Researcher: This site on a suppressor of fused domain protein from Hyphomicrobiales offers an exposed strand edge and greasy helical patches mixed with charges of both signs. How does a small binder satisfy all of them together?

The target sequence is: MSDRRMTLPASHREKGEKPRAELMWYVREPTPEIIVNLRWLAELPFMDATWFGFGHRVPMPTPPVEGCDFRTFLFLTPIIETDQRIAEALMVENDPVEILTVNLISDAEYRFIKEKGLDPFFDMLDEEDYPPIFDPKRKSYL

The starting 72-residue minibinder is: MSEELRKLLEELAEILRKAAEKLGEAYIVIRRYRGDDGEEFFPVFFFRNLTEEEIKKLFPDDEEVVIRGRRR

Computed backbone of the complex, before any changes:
Amino acid sequence: MSDRRMTLPASHREKGEKPRAELMWYVREPTPEIIVNLRWLAELPFMDATWFGFGHRVPMPTPPVEGCDFRTFLFLTPIIETDQRIAEALMVENDPVEILTVNLISDAEYRFIKEKGLDPFFDMLDEEDYPPIFDPKRKSYL
Amino acid sequence: MSEELRKLLEELAEILRKAAEKLGEAYIVIRRYRGDDGEEFFPVFFFRNLTEEEIKKLFPDDEEVVIRGRRR
Repeated sequence: MSDRRMTLPASHREKGEKPRAELMWYVREPTPEIIVNLRWLAELPFMDATWFGFGHRVPMPTPPVEGCDFRTFLFLTPIIETDQRIAEALMVENDPVEILTVNLISDAEYRFIKEKGLDPFFDMLDEEDYPPIFDPKRKSYL
Repeated sequence: MSEELRKLLEELAEILRKAAEKLGEAYIVIRRYRGDDGEEFFPVFFFRNLTEEEIKKLFPDDEEVVIRGRRR
């Protein structure tokens, strides 16, 4: 997706948000379903004339992964040093590229973020020792 | 390479081939990560319209699986 600029408002650009992104997913098993979701998400900003950034959510009408009841994508950042170094160095046409990790959250977690904000949710993830590796059977924290 | 991994890679190659028919050149990069506790997981990327040279710059050779799809 980094071959195209997302529709990033100037106010966000001035705050340091990056106009290009790539998506990644930490998984225990790299199934075909993971790839299909990554491909679809990579097109979404260009279909909707929008942008992806840290903490953004994409609610789905149905669970996007079989065996997982969660319906909302949440974008975070890489946790492995090698992946973080890629994120720091990746440039396309002199634009910095954000590397975003894909995560799934429950309806209750999505509602909590809408009502309380991202910071209280991140505090809860820390308290729960949230593993950044996709587990389709994880319990909702809420 | 285990039989299970090879079979999975064949399935992913089919998906990538179908995507490349519609989206142009595309790549799947699957990295293998082993933590100090022996836990193993896979950072997975899907790239399109990057050159093979650009992909290679991001992922120096070790323990990476790159699957390439082409329209032509």

Modeller: The binder's second strand pairs with the target's backbone at Trp25 and Val27, while its first helix covers target Pro30, Pro32 and Ile35. All structures and outcomes here are predictions, not measurements, and real binding may differ. Each round is compared with the working design, the best so far, and only improvements carry forward.

Researcher: What happens with phenylalanine 47 to glutamine and arginine 48 to glutamine, where the second strand becomes a loop?

Modeller: The pair is predicted to weaken binding. Binder Phe47 rests against target Glu22, which Gln47 only grazes. Neutral Gln48 escapes a like charge near target Arg4 but forfeits the salt bridge to target Glu43. Either loss could be responsible.

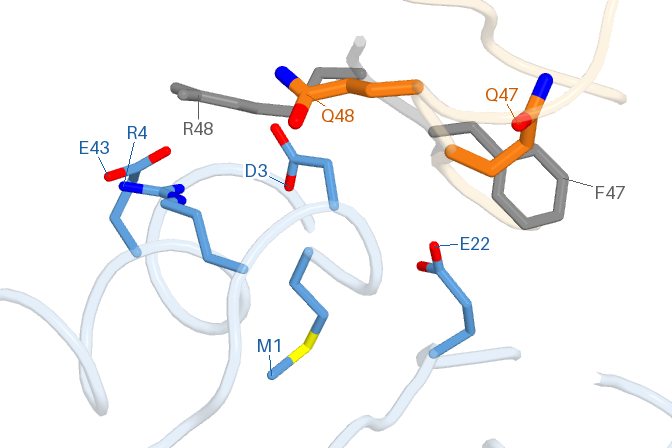
Phenylalanine 47 and arginine 48 to glutamine near target Arg4, Glu22 and Glu43, with old side chains gray, new ones orange and target residues blue. Dashes in these pictures mark polar contacts in a single prediction; some don't hold up in repeat predictions, and the text doesn't count them.

Researcher: And leucine 23 to isoleucine in the first helix, with proline 43 to glutamate in the second strand?

Modeller: The modelled interaction gets stronger, and this becomes the working design. Binder Ile23 trades target Arg39 for target Arg4 and Glu43. Binder Glu43 keeps proline's contact with target Tyr26 and adds Met24, despite lying near the negative Asp83. Replacing proline restores a backbone NH, which may suit the strand, but this round cannot separate the edits.

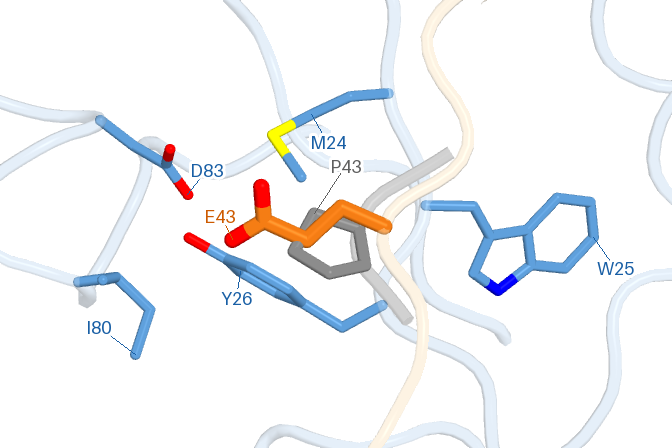
Proline 43 to glutamate beside target Met24, Tyr26 and Asp83.

Researcher: What about asparagine 49 to aspartate, in the loop?

Modeller: That is expected to be a much weaker binder, with no reliable placement on the target. In the working design, Asn49 hydrogen-bonds to target Arg20, Glu22 and the backbone of Ala21. Aspartate lacks the amide donor and would bring a negative charge near Glu22, probably disrupting that network.

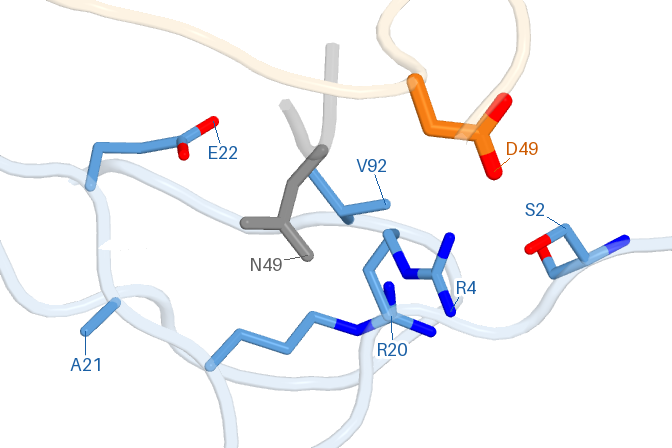
Asparagine 49 to aspartate, overlaid on the earlier pose, near target Arg20, Ala21 and Glu22.

Researcher: How does phenylalanine 45 to threonine fare, in the second strand?

Modeller: The predicted effect is strongly negative. The binder's ring lies against target Met24, whereas threonine only skims Met24 and its surroundings. Threonine generally suits strands, but seems too small and polar to cover this methionine.

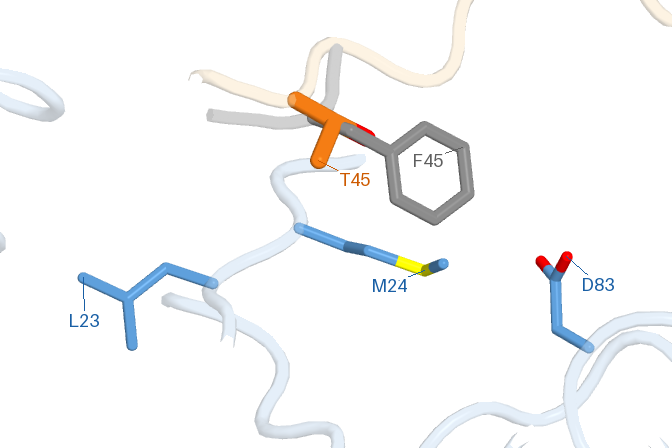
Phenylalanine 45 to threonine beside target Leu23 and Met24.

Researcher: Take leucine 5 to glycine in the first helix, with phenylalanine 42 to methionine in the second strand.

Modeller: Predicted binding falls sharply, and the complex has no trustworthy arrangement. Binder Leu5 only brushes target Pro30, while Phe42 leans on it and pairs its backbone with target Val27. Glycine may loosen the helix, or flexible methionine may cover proline less well than a ring does.

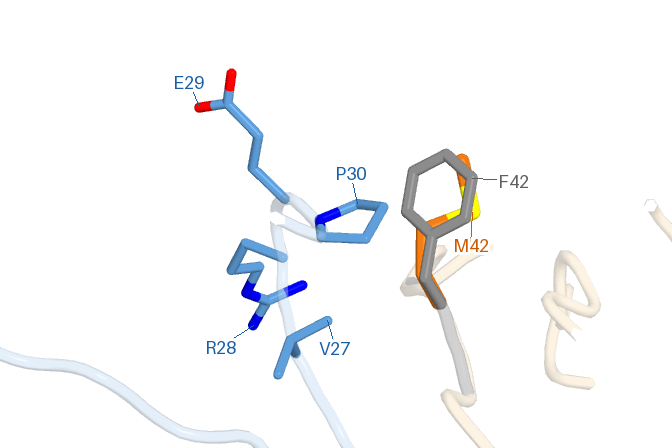
Phenylalanine 42 to methionine near target Val27, Arg28 and Pro30.

Researcher: What of leucine 8 to threonine in the first helix and arginine 31 to aspartate in the first strand?

Modeller: This is a poorer predicted binder. Binder Leu8 nestles against target Pro30, Thr31, Pro32 and Ile35, a patch threonine hardly reaches. Binder Arg31 forms a salt bridge with target Asp83, while Asp31 finds no lasting partner. Both nonpolar cover and charge pairing suffer, in unknown shares.

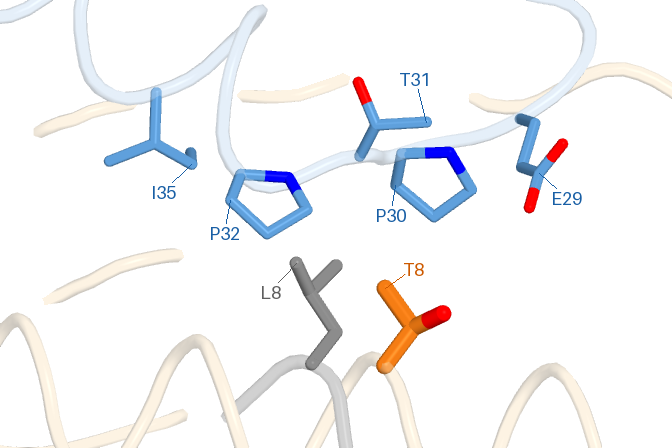
Leucine 8 to threonine against target Pro30, Thr31, Pro32 and Ile35.

Researcher: Suppose we change isoleucine 23 to leucine, the starting residue.

Modeller: That is predicted to strengthen binding, so it enters the working design. Binder Leu23 stays against target Glu43 and exchanges target Arg4 for target Phe46. Binder Ile15 also gains contact with target Arg39. Leucine's shape may fit the aromatic neighbour better, and it generally favors helices more than isoleucine does. This suggests the earlier gain comes from binder Glu43.

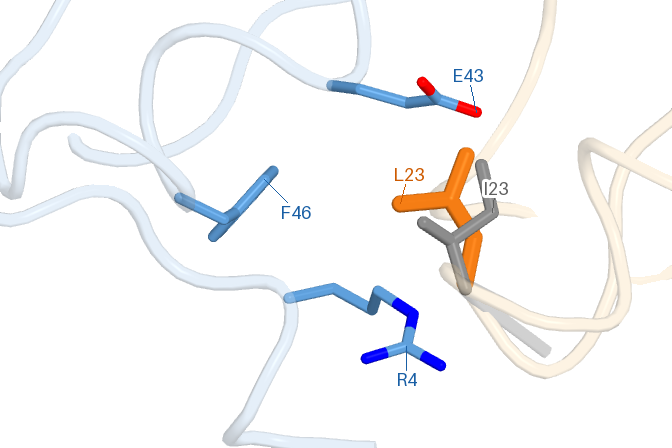
Isoleucine 23 to leucine near target Arg4, Glu43 and Phe46.

Researcher: And leucine 58 to methionine, in the second helix?

Modeller: The modelled interaction gets weaker. Binder Leu58 spans target Ile86 and Leu90, but methionine holds only Ile86. A compact, branched side chain appears to fit this greasy patch better than a flexible one.

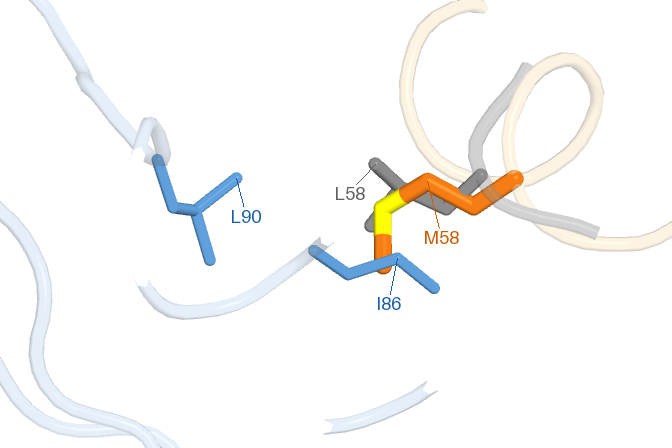
Leucine 58 to methionine beside target Ile86 and Leu90.

Researcher: What does arginine 48 to glycine do in the loop?

Modeller: The predicted effect is severely negative, leaving the binder's position uncertain. By now, binder Arg48 hydrogen-bonds to the target backbone at Arg4, Ala21 and Ala42, and lies against target Ala42 and Phe46. Glycine has neither the reach nor the side-chain donors, so an anchor is probably lost.

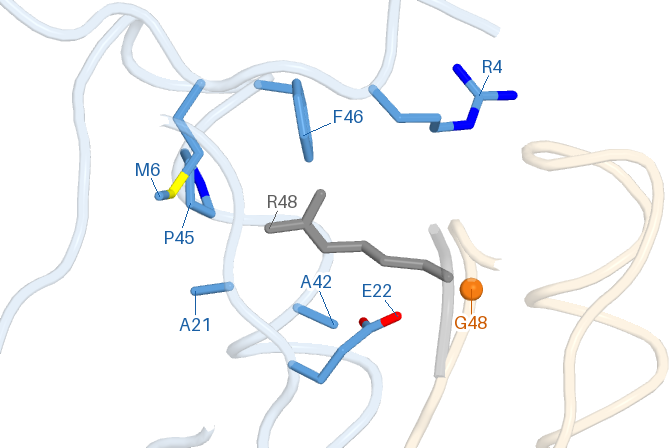
Arginine 48 to glycine, overlaid on the earlier pose, among target Arg4, Ala21, Ala42 and Phe46.

Researcher: Consider lysine 22 to arginine in the first helix and phenylalanine 47 to tyrosine in the second strand.

Modeller: Together they give a far poorer predicted binder, which cannot be placed with confidence. In the working design, binder Lys22 touches target Glu43 and binder Phe47 touches target Glu22. Arginine keeps the charge and tyrosine keeps the ring, so these contacts do not explain the drop.

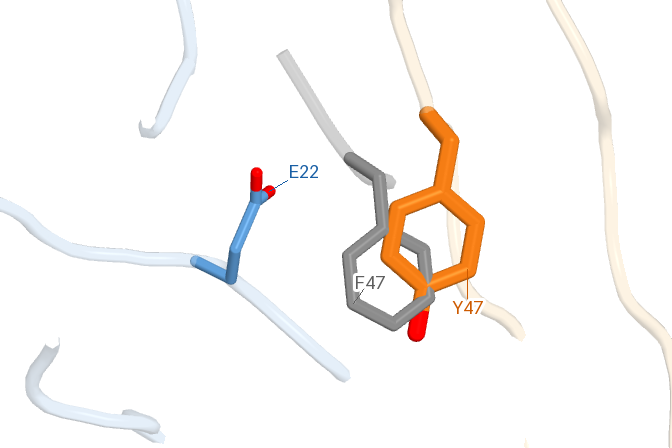
Phenylalanine 47 to tyrosine beside target Glu22.

Researcher: How about arginine 31 to phenylalanine and glutamate 39 to arginine, one in each strand?

Modeller: They are predicted to weaken binding greatly, and the binder docks differently. Binder Arg31 loses its hydrogen bond to target Thr82 and salt bridge to Asp83, with Phe31 landing on target Glu22 instead. Binder Glu39 pairs with target Arg28, but Arg39 has no stable partner. These charge pairs may help set the orientation.

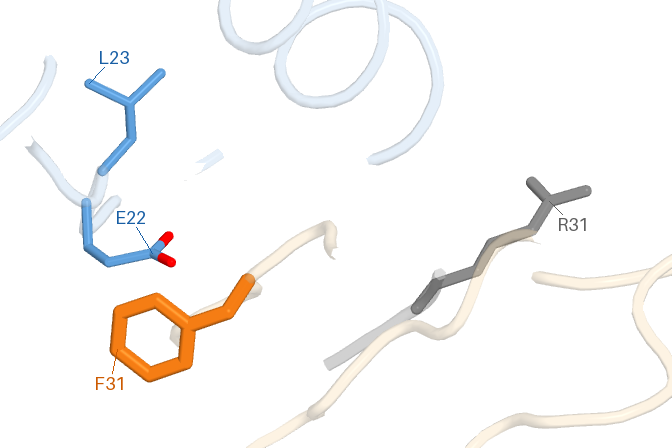
Arginine 31 to phenylalanine, with the old binder overlaid on the new pose, near target Glu22 and Leu23.

Researcher: What follows from glutamate 11 to leucine in the first helix and glutamate 43 to glutamine in the second strand?

Modeller: The modelled interaction gets much weaker. Binder Leu11 keeps the contact with target Pro32. Binder Gln43 retains target Met24 and Tyr26, and replaces the like-charge encounter with Asp83 by a hydrogen bond. Those changes look harmless and do not account for the result. Elsewhere, binder Ile15, Arg48 and Leu58 lose contacts, but neither edit can be singled out.

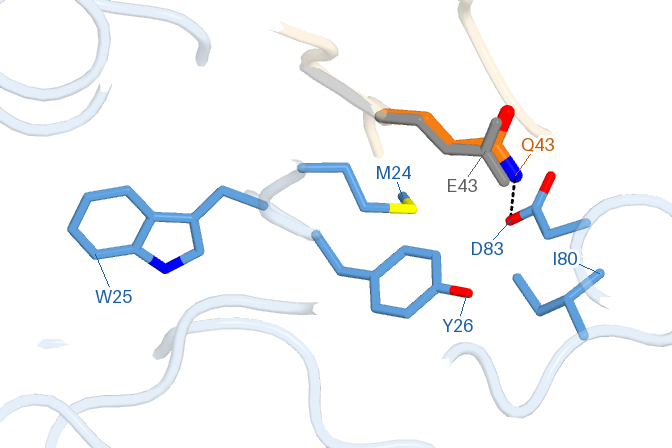
Glutamate 43 to glutamine beside target Met24, Tyr26 and Asp83.

Researcher: And phenylalanine 46 to leucine, in the second strand?

Modeller: Expect a far weaker binder. Binder Phe46 sits against target Leu38, Arg39 and Ala42 while pairing its backbone with target Leu23. Leucine keeps Leu38 and Arg39 but loses Ala42 and the backbone bond. The larger ring seems needed to fill the space and seat the strand.

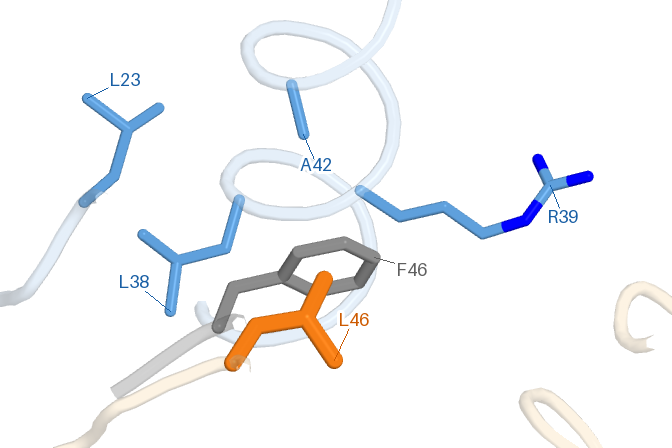
Phenylalanine 46 to leucine among target Leu23, Leu38, Arg39 and Ala42.

Researcher: What about isoleucine 30 to leucine, in the first strand?

Modeller: The predicted effect is negative, and large. Binder Ile30 presses against target Pro30, which leucine scarcely meets, and the binder's first helix loses contacts with target Arg39 and Phe46. Isoleucine branches next to the backbone, which suits strands and may hold this region in shape.

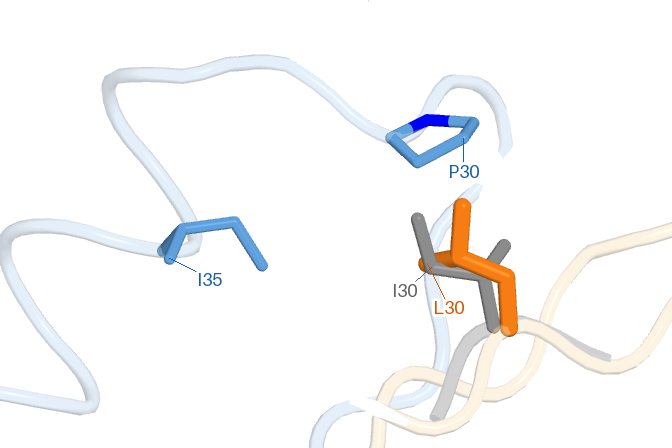
Isoleucine 30 to leucine near target Pro30 and Ile35.

Researcher: How do leucine 23 to tyrosine and leucine 58 to tryptophan do, one in each helix?

Modeller: They make a poorer predicted binder. Binder Tyr23 gains a hydrogen bond to target Glu43 but leaves target Phe46. Binder Trp58 keeps target Leu90 and reaches Glu22, abandoning Ile86. The strand's backbone bond to target Leu23 also disappears. Either ring may fit less well than leucine.

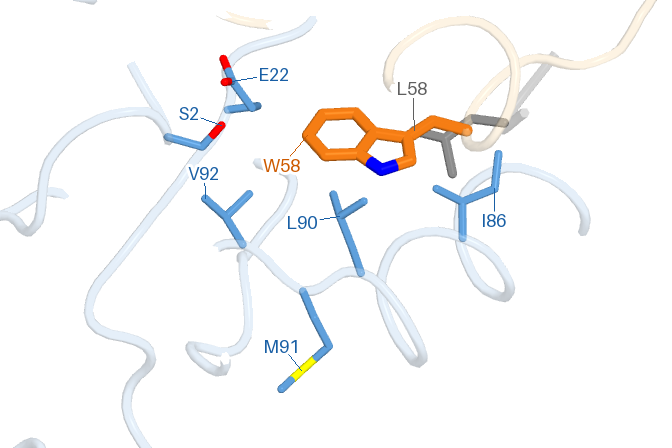
Leucine 58 to tryptophan near target Glu22, Ile86 and Leu90.

Researcher: And leucine 23 to glutamate in the first helix, with phenylalanine 46 to aspartate in the second strand?

Modeller: Binding is predicted to weaken markedly. Both acids form salt bridges with target Arg39. However, binder position 23 loses target Glu43 and Phe46, and binder position 46 loses target Leu38, Ala42 and the backbone bond to Leu23. The new charge pairs apparently cannot repay the lost packing.

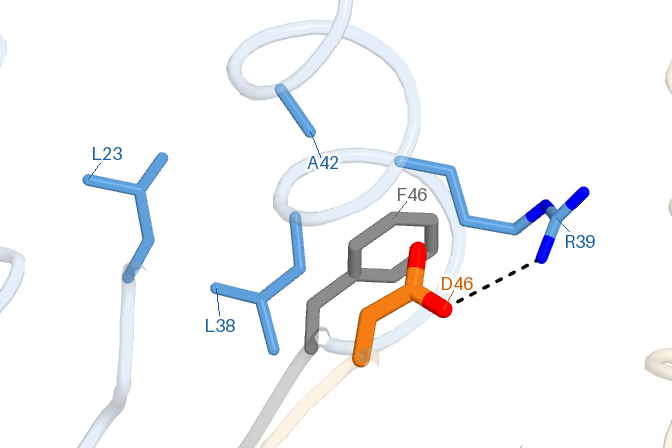
Phenylalanine 46 to aspartate among target Leu23, Leu38, Arg39 and Ala42.

Researcher: Which design comes out best overall?

Modeller: The working design from round seven, a far better predicted binder than the start, with a confidently modelled interface. Since position 23 returns to leucine, proline 43 to glutamate is the only net edit and accounts for the predicted gain.

Its sequence is: MSEELRKLLEELAEILRKAAEKLGEAYIVIRRYRGDDGEEFFEVFFFRNLTEEEIKKLFPDDEEVVIRGRRR

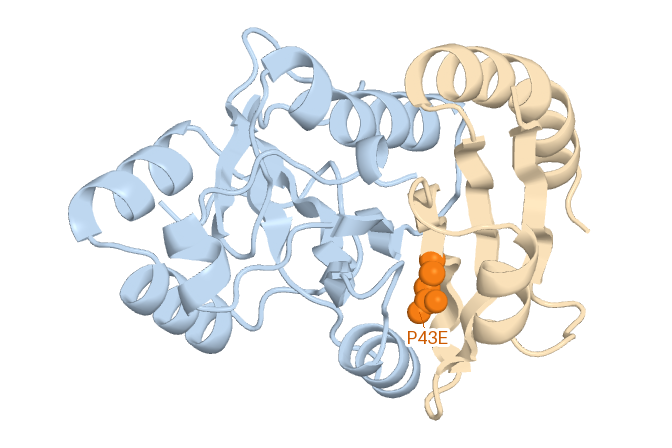
The final complex, with the target pale blue, the binder pale orange and the side chain that differs from the start as orange spheres.

Researcher: So what does this target want from a binder?

Modeller: The predictions favor a strand paired with target Leu23, Trp25 and Val27, with glutamate rather than proline at binder position 43. They favor large rings at binder Phe45, over target Met24, and binder Phe46, against target Leu38, Arg39 and Ala42. Binder Ile30 suits target Pro30, binder Leu23 suits target Phe46, and binder Leu58 bridges target Ile86 and Leu90. In the binder's loop, Arg48 and Asn49 supply hydrogen-bond donors.

Paired edits suggest, less firmly, keeping binder Leu8, Phe42 and Phe47, along with Arg31 opposite target Asp83 and Glu39 opposite target Arg28. The predictions argue against shrinking the strand's rings, stripping the loop's donors, trading packing for salt bridges, or assuming that a similar side chain will fit equally well.